A binder for this site, on an SRPBCC family protein from Actinomycetota, has to cover a surface of mixed character. A helix and its neighbouring loops and strands present hydrophobic side chains and exposed glycines, with acidic and basic groups around the margins. The problem is to bury the greasy part without stranding a charge or crowding the backbone.

The target sequence is: MAEDTTHQHSSPTESSDSNRAEPVEDGGFFVNVSRGSLREQILINKPASDVWKLVGAPERLSEWFPGIVESHVEGDVRTITTDAGNKLPEQILTIDPVAMRFQYRITAPIVKEHLGTVDVVALGDDSCLVLYSTDADPRTFALMISGASGTALEELKRIVEGL

The starting binder, a helical miniprotein of 86 residues, is: SMSVDEVIDRFKKRYNVSDPMADLLFAFAEVVDPILEGDDPGEDDEDVQDREMEEVDEVMEKFSRESGSYREDGRLAFHLFIMLLS

Predicted starting complex, target first:
Amino acid sequence: MAEDTTHQHSSPTESSDSNRAEPVEDGGFFVNVSRGSLREQILINKPASDVWKLVGAPERLSEWFPGIVESHVEGDVRTITTDAGNKLPEQILTIDPVAMRFQYRITAPIVKEHLGTVDVVALGDDSCLVLYSTDADPRTFALMISGASGTALEELKRIVEGL
Amino acid sequence: SMSVDEVIDRFKKRYNVSDPMADLLFAFAEVVDPILEGDDPGEDDEDVQDREMEEVDEVMEKFSRESGSYREDGRLAFHLFIMLLS
């Protein structure tokens, strides 16, 4: 019996995600893709660590996200307050200071799924790229948040760069 | 609770929204508000959920097509959505 143990180079298994939930297929499968994935990005001409001081501190959101006047964190829940006085709780999922990644989730009626991701990627010592991604179902929710995210990244740049 | 008309009136004043934009936001709110205020149709009521999601998709597609300003329009719709949740 020949063994290929000397080439235990496994390609990523093509079935590594075989345990994902799949639609029941019996001829009634509906191809109605409602998920959206959008990414805003901005170049900031300051060190990544300067930006991470804001992005990685969820309680500081109101300092840089336009229209948010309060960001209160208790445990893994951040409750934001809009300048109209409305509140929205958000679940904090990831604060990774090594990767400089922050992730959160909004849960609300209509919103089947949501994942917000902000990454700060160093570009040498004096600049960084900030990526603000929204994955959501329905995709219209991703469009709405991505619009707000783009505006927020512009303000983040202005604040960090001192403009 | 506040009617859609009242919500949009507050939105116009607070954000200095033009009349054409207010009309788009009103159309958005007219679709979303009943869904948020209605009883949850339950897990077995997929046809209702599908129709509601189609209505949301249609109004947001119209919104994006007619607004011409992706970032500000998304931001306004997001704030309106939060307000309707309240």
């Amino acid at each position: 019996m020949a063994e290929d143990t000397t080439h235990q180079h496994s390609s990523p298994t093509e079935s590594s995600d075989s345990n994902r939930a799949e639609p029941v297929e019996d001829g009634g499968f509906f191809v109605n893709v409602s998920r959206g994935s959008l990414r805003e990005q901005i170049l900031i001409n300051k060190p990544a660590s300067d930006v991470w001081k804001l992005v990685g501190a969820p309680e500081r959101l109101s300092e840089w996200f336009p229209g948010i006047v309060e960001s209160h964190v208790e445990g893994d829940v951040r409750t934001i307050t809009t300048d109209a006085g409305n509140k929205l709780p958000e679940q904090i999922l990831t604060i990774d200071p090594v990767a400089m990644r922050f992730q959160y989730r909004i849960t609300a009626p209509i919103v089947k799924e949501h994942l917000g991701t902000v990454d700060v990627v160093a570009l040498g010592d004096d600049s960084c790229l900030v990526l603000y991604s929204t994955d959501a179902d329905p995709r219209t929710f991703a469009l709405m948040i991505s619009g707000a995210s783009g505006t927020a990244l512009e303000e983040l740049k202005r604040i960090v760069e001192g403009l | 609770s506040m009617s859609v008309d009242e919500v949009i009136d507050r939105f116009k004043k607070r954000y200095n929204v033009s009349d054409p934009m207010a009309d788009l936001l009103f159309a958005f709110a007219e679709v979303v508000d009943p869904i948020l205020e209605g009883d949850d149709p339950g897990e077995d009521d997929e046809d209702v959920q599908d129709r509601e999601m189609e209505e949301v998709d249609e109004v947001m597609e119209k919104f994006s097509r007619e607004s011409g300003s992706y970032r500000e329009d998304g931001r306004l719709a997001f704030h309106l959505f939060i307000m309707l949740l309240s």

Every structure and binding effect here comes from prediction, and none is measured. Each mutant is built on the template, the best design so far, and compared with it. Mutations are always in the binder.

We begin with D57A in helix 3, where the aspartate only grazes the target's P138. Predicted binding gets better, and the mutant becomes the template. The alanine packs on the target's R139 and T140, while the binder's D50 gains a salt bridge to K112 and its M53 a backbone hydrogen bond to T140. The smaller, uncharged residue probably lets the helix settle against the target.

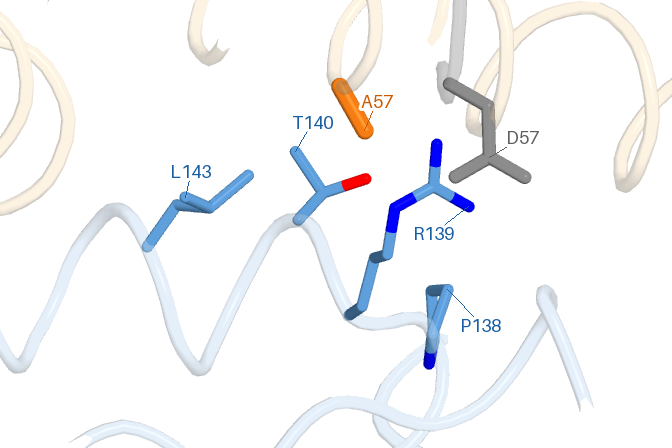
D57A beside the target's P138, R139 and T140, with the old side chain gray, the new one orange and target residues blue. In every panel, a dashed line is a polar contact in that particular model; only those that persist from model to model count as bonds in the text.

R71V, in helix 4, replaces an arginine that forms salt bridges with the target's E40 and E154 and lies on G150. In simulations, this mutant is predicted to bind far less favorably than the template. Valine touches only the target's G147, and seems too short and apolar to serve the acidic edge.

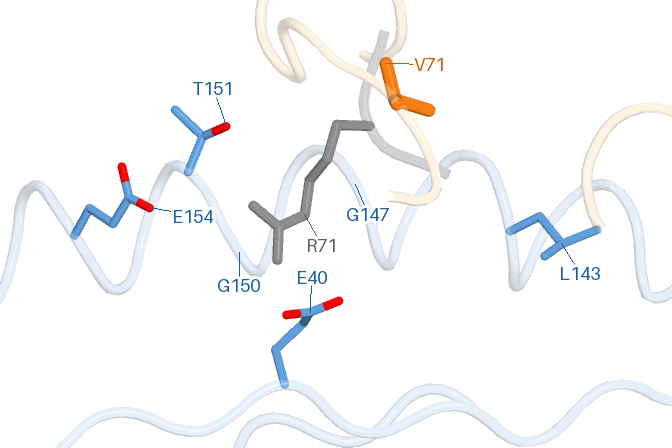
R71V with the target's E40, G147, G150 and E154.

M53N and V56L come together in helix 3. The methionine packs on the target's P138 and T140, and the valine on T140. With both mutations, predicted affinity falls steeply. Asparagine keeps only P138, leucine takes over the backbone hydrogen bond to T140, and the binder's E54 loses its salt bridge to R139. The helix appears to sit differently, though either mutation could be responsible.

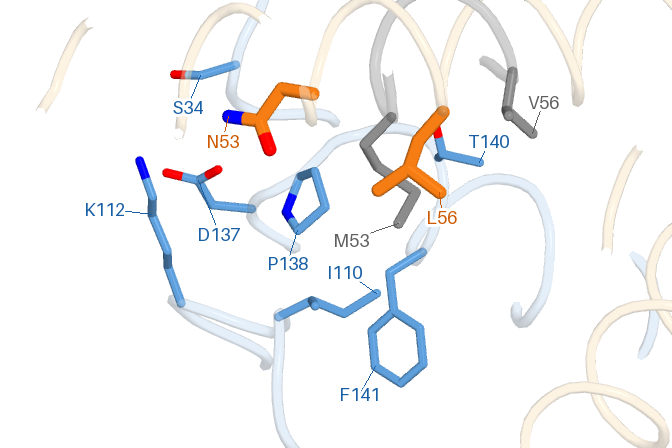
M53N and V56L near the target's P138, T140 and F141.

F28V and R75M alter a helix 2 phenylalanine resting on the target's T140 and M144, and a helix 4 arginine lying along A148 and T151. Modelled binding gets much worse. Methionine keeps the arginine's contacts and adds the target's P66, but valine makes no lasting contact. That casts suspicion on the lost ring, without isolating it.

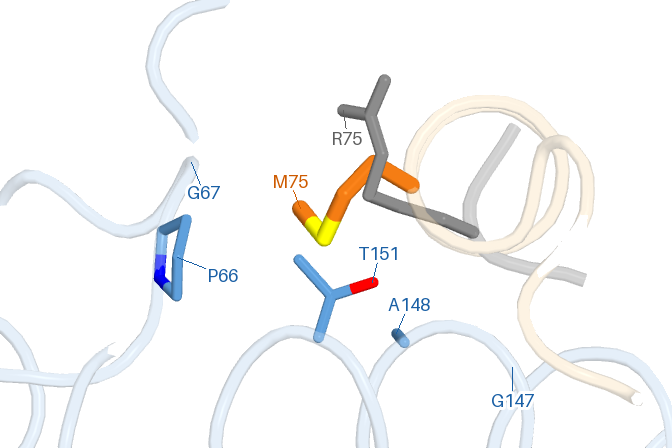
R75M with the target's P66, A148 and T151.

Next, R14H is paired with R71Y. The binder's R14, in helix 1, engages the target's D83 through a salt bridge and a hydrogen bond to its backbone, and touches A84; R71 still pairs with E40 and E154. This mutant is predicted to bind more favorably, and both mutations enter the template. Histidine keeps all but the salt bridge. Tyrosine hydrogen-bonds to the target's E40 and lies across G147, G150 and T151. Glycines leave a helix face flat, which plausibly suits a ring, although the two mutations share the credit.

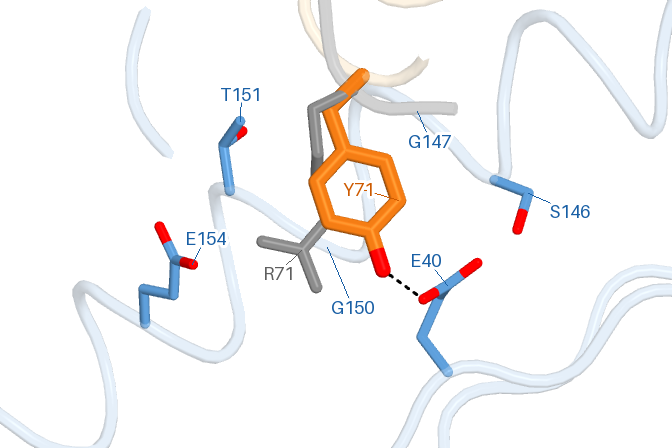
R71Y with the target's E40, G147, G150 and T151.

Y71L and F78V remove that tyrosine and a helix 4 phenylalanine nestled among the target's L88, I106, M144, I145 and A148. Computed affinity drops sharply. No reliable pose emerges, so there are no new contacts to interpret. Shrinking two large side chains may simply leave too little to locate the helix.

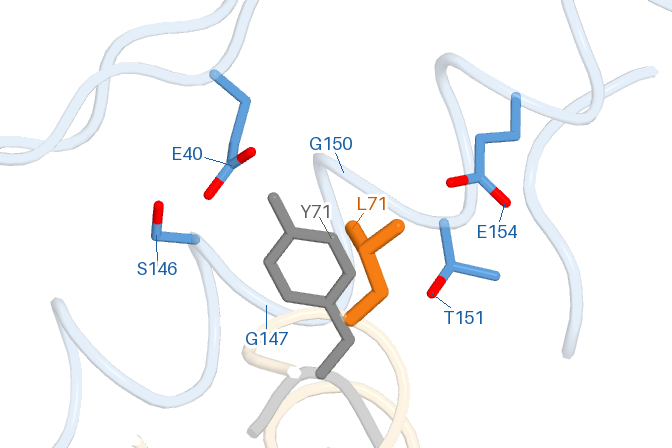
Y71L with the target's E40, G147, G150 and T151.

Y71F deletes the hydroxyl that bonds to the target's E40, and its companion H79R replaces a helix 4 histidine lying on G67 and T82. Here, predicted binding gets far worse. Phenylalanine merely brushes the target's G147, while arginine forms a salt bridge with D83. The hydroxyl may be what holds the ring down, but the arginine could also be to blame.

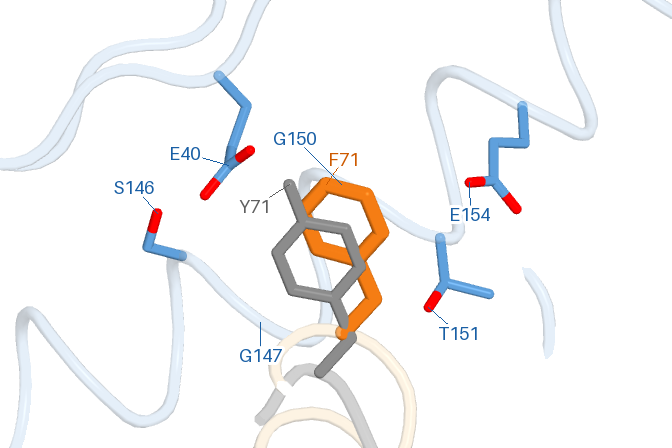
Y71F with the target's E40, G147 and G150.

A57V and G74Q both add bulk, one where alanine meets the target's R139 and T140, the other where a helix 4 glycine skims L143 and M144. From the simulations, this mutant is expected to bind much less favorably. Glutamine reaches the target's G147, but the pose shifts, valine hardly touches the alanine's partners, and the binder's M53 and E54 lose their polar links to T140 and R139. Crowding at either position could explain it.

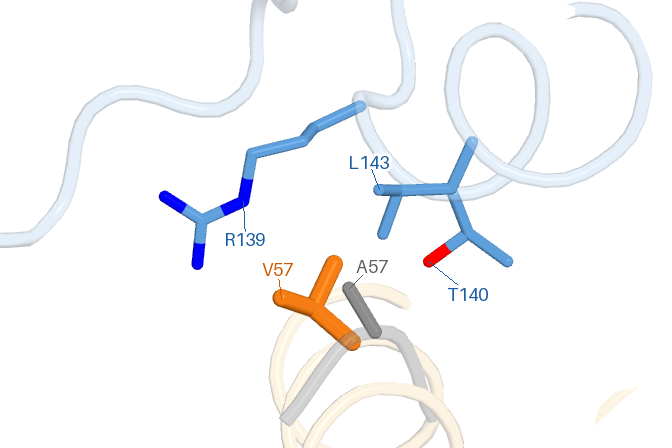
A57V with the target's R139, T140 and L143.

E61D shortens a helix 3 glutamate that pairs with the target's R139 and packs on L143. With this mutation, predicted affinity slips. Aspartate keeps the same partners, so the contacts do not explain the loss.

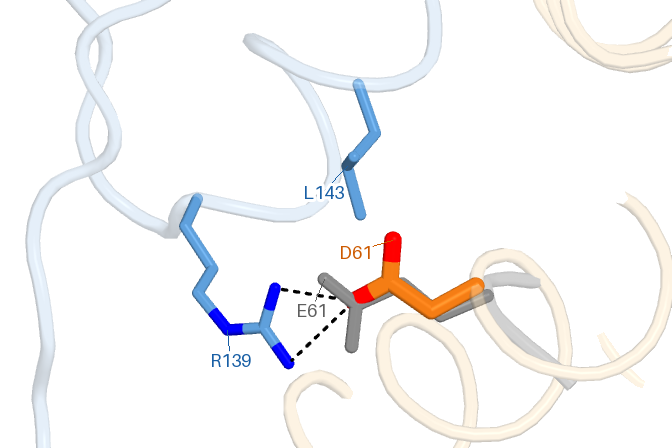
E61D with the target's R139 and L143, the old binder laid onto the new pose.

E46H and M53T are both in helix 3. The glutamate pairs with the target's K112, and the methionine now spans I110, P138, T140 and F141. Modelled binding gets markedly worse. Histidine finds no stable partner, threonine retains only P138, and the binder's A57 loses its packing. Lost charge and lost hydrophobic reach are both plausible causes.

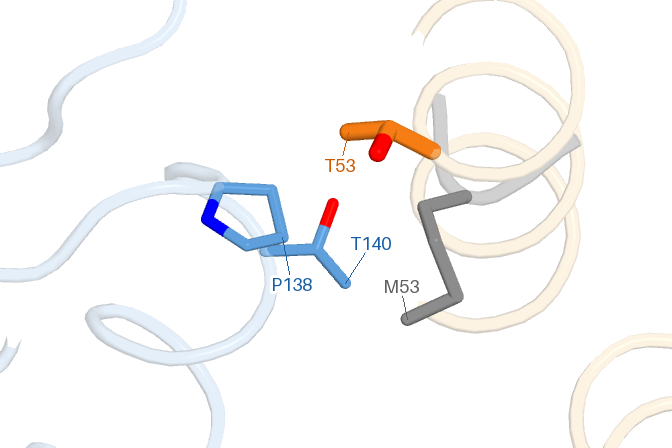
M53T with the target's P138 and T140, the old binder laid onto the new pose.

M53F and H79F put phenylalanines in place of that same methionine and the histidine on the target's G67 and T82. The mutant is computed to bind more favorably than the template, and both mutations are carried forward. The binder's F53 preserves the methionine's contacts, including the backbone hydrogen bond, while F79 keeps the histidine's and adds the target's I68. Broader nonpolar surfaces probably fill these spots better, though their separate contributions are unknown.

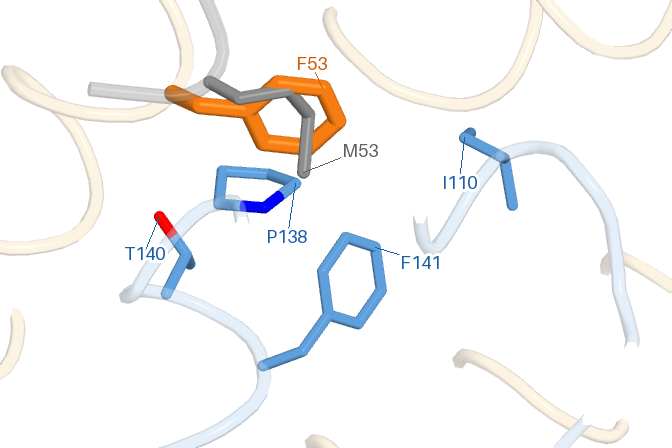
M53F with the target's I110, P138, T140 and F141.

F78L on its own changes the ring held among the target's L88, I106, M144, I145 and A148. Predicted affinity plunges, and the binder has no trustworthy pose. Leucine is still hydrophobic, so this position seems to need the size and shape of the ring. The earlier result with valine is consistent with that.

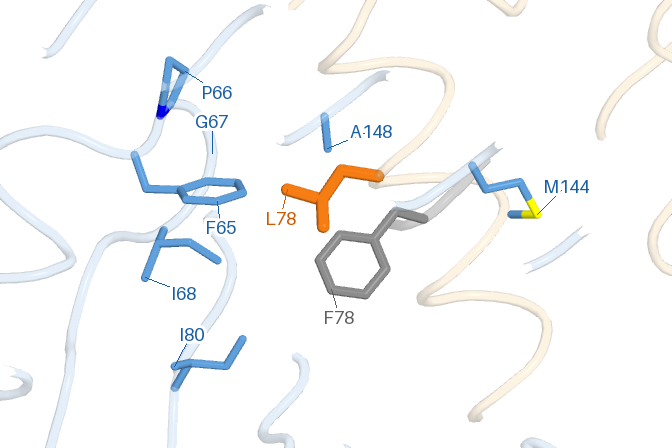
F78L with the target's I68, I80, M144 and A148.

D39Y changes a loop aspartate that has no persistent contact with the target. Computed binding gets much worse. Tyrosine reaches the target's P109, but the binder's F53 loses P138 and its backbone hydrogen bond to T140, and F28 loses T140 too. The new peripheral contact may come at the cost of seating elsewhere.

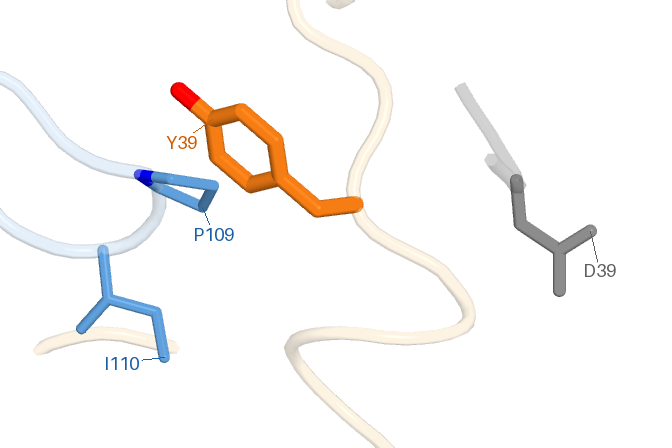
D39Y with the target's P109 and I110, the old binder laid onto the new pose.

D39Y then appears with Y70F, which alters a helix 4 tyrosine resting on the target's G147. In simulations, this mutant is also predicted to bind far less favorably than the template. The phenylalanine adds the target's L143, but the binder's F53 again loses its hydrogen bond and E46 its salt bridge to K112. Since D39Y alone is so costly, we learn only that Y70F does not rescue it.

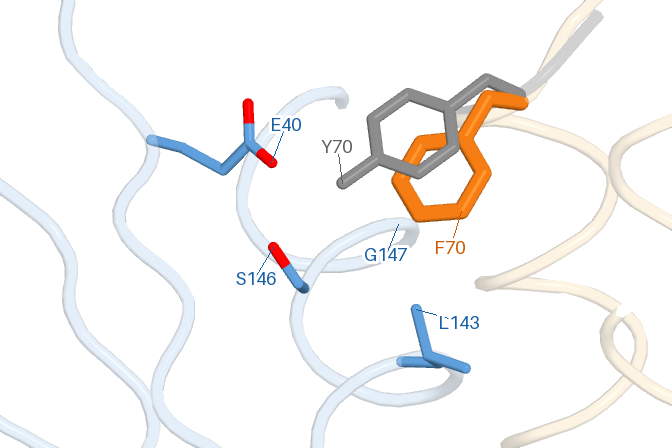
Y70F with the target's L143 and G147.

R75S trims the arginine lying across the target's P66, A148 and T151. Predicted affinity falls a long way. Serine touches only A148, and distant contacts from the binder's Y15 and E46 disappear as well. The arginine shows no salt bridge, so its value probably lies in the packing of its long side chain.

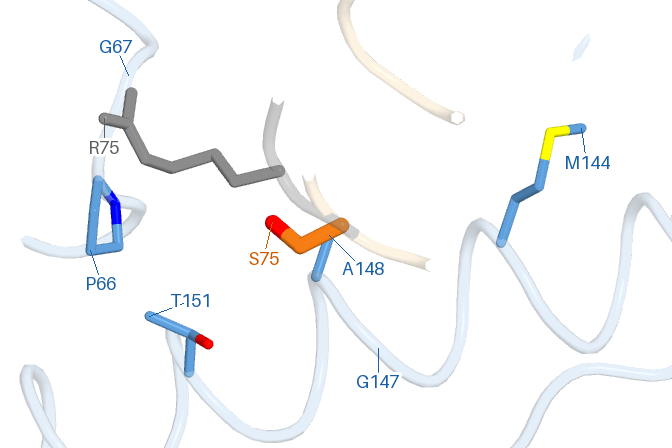
R75S with the target's P66, A148 and T151.

The best design overall carries R14H, M53F, D57A, R71Y and H79F. It is predicted to bind far better than the start, with a confidently modelled interface.

Its sequence is: SMSVDEVIDRFKKHYNVSDPMADLLFAFAEVVDPILEGDDPGEDDEDVQDREFEEVAEVMEKFSRESGSYYEDGRLAFFLFIMLLS

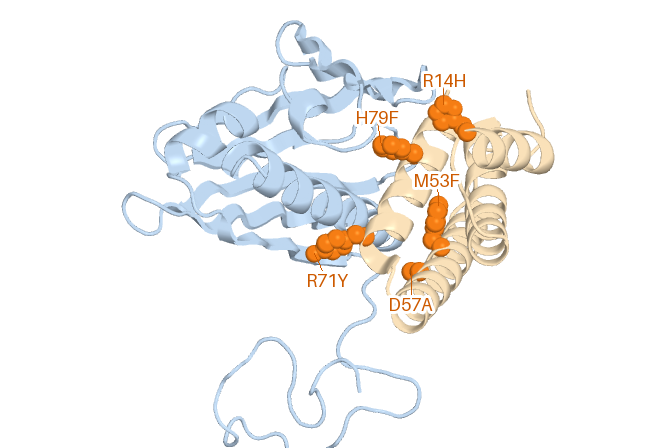
The final complex, with the target pale blue, the binder pale orange and the side chains that differ from the start as orange spheres.

For this target, the predictions favor an aromatic centre. Binder position 78 wants phenylalanine, with F28 and F81 joining it around the target's M144. Phenylalanines at 53 and 79 are favored as a pair, covering the target's I110 and F141 on one side and G67 and I68 on the other. Position 57 does best with alanine, and 75 with a long side chain.

At the margins, position 71 appears to need reach and a polar tip for the target's E40, as tyrosine or arginine provides. The favored design also sets binder acids at 46 and 50 against the target's K112, and at 54 and 61 against R139, with glutamate preferred at 61. Its H14 and Y15 hydrogen-bond to the target's D83.

The predictions argue against shortening 71, 75 or 78 and against tyrosine at 39. On weaker evidence from paired mutations, they also disfavor small residues at 28 or 53 and extra bulk at 57 or 74. A new contact appears to be worth little if it unseats helix 3 from the target's P138, R139 and T140.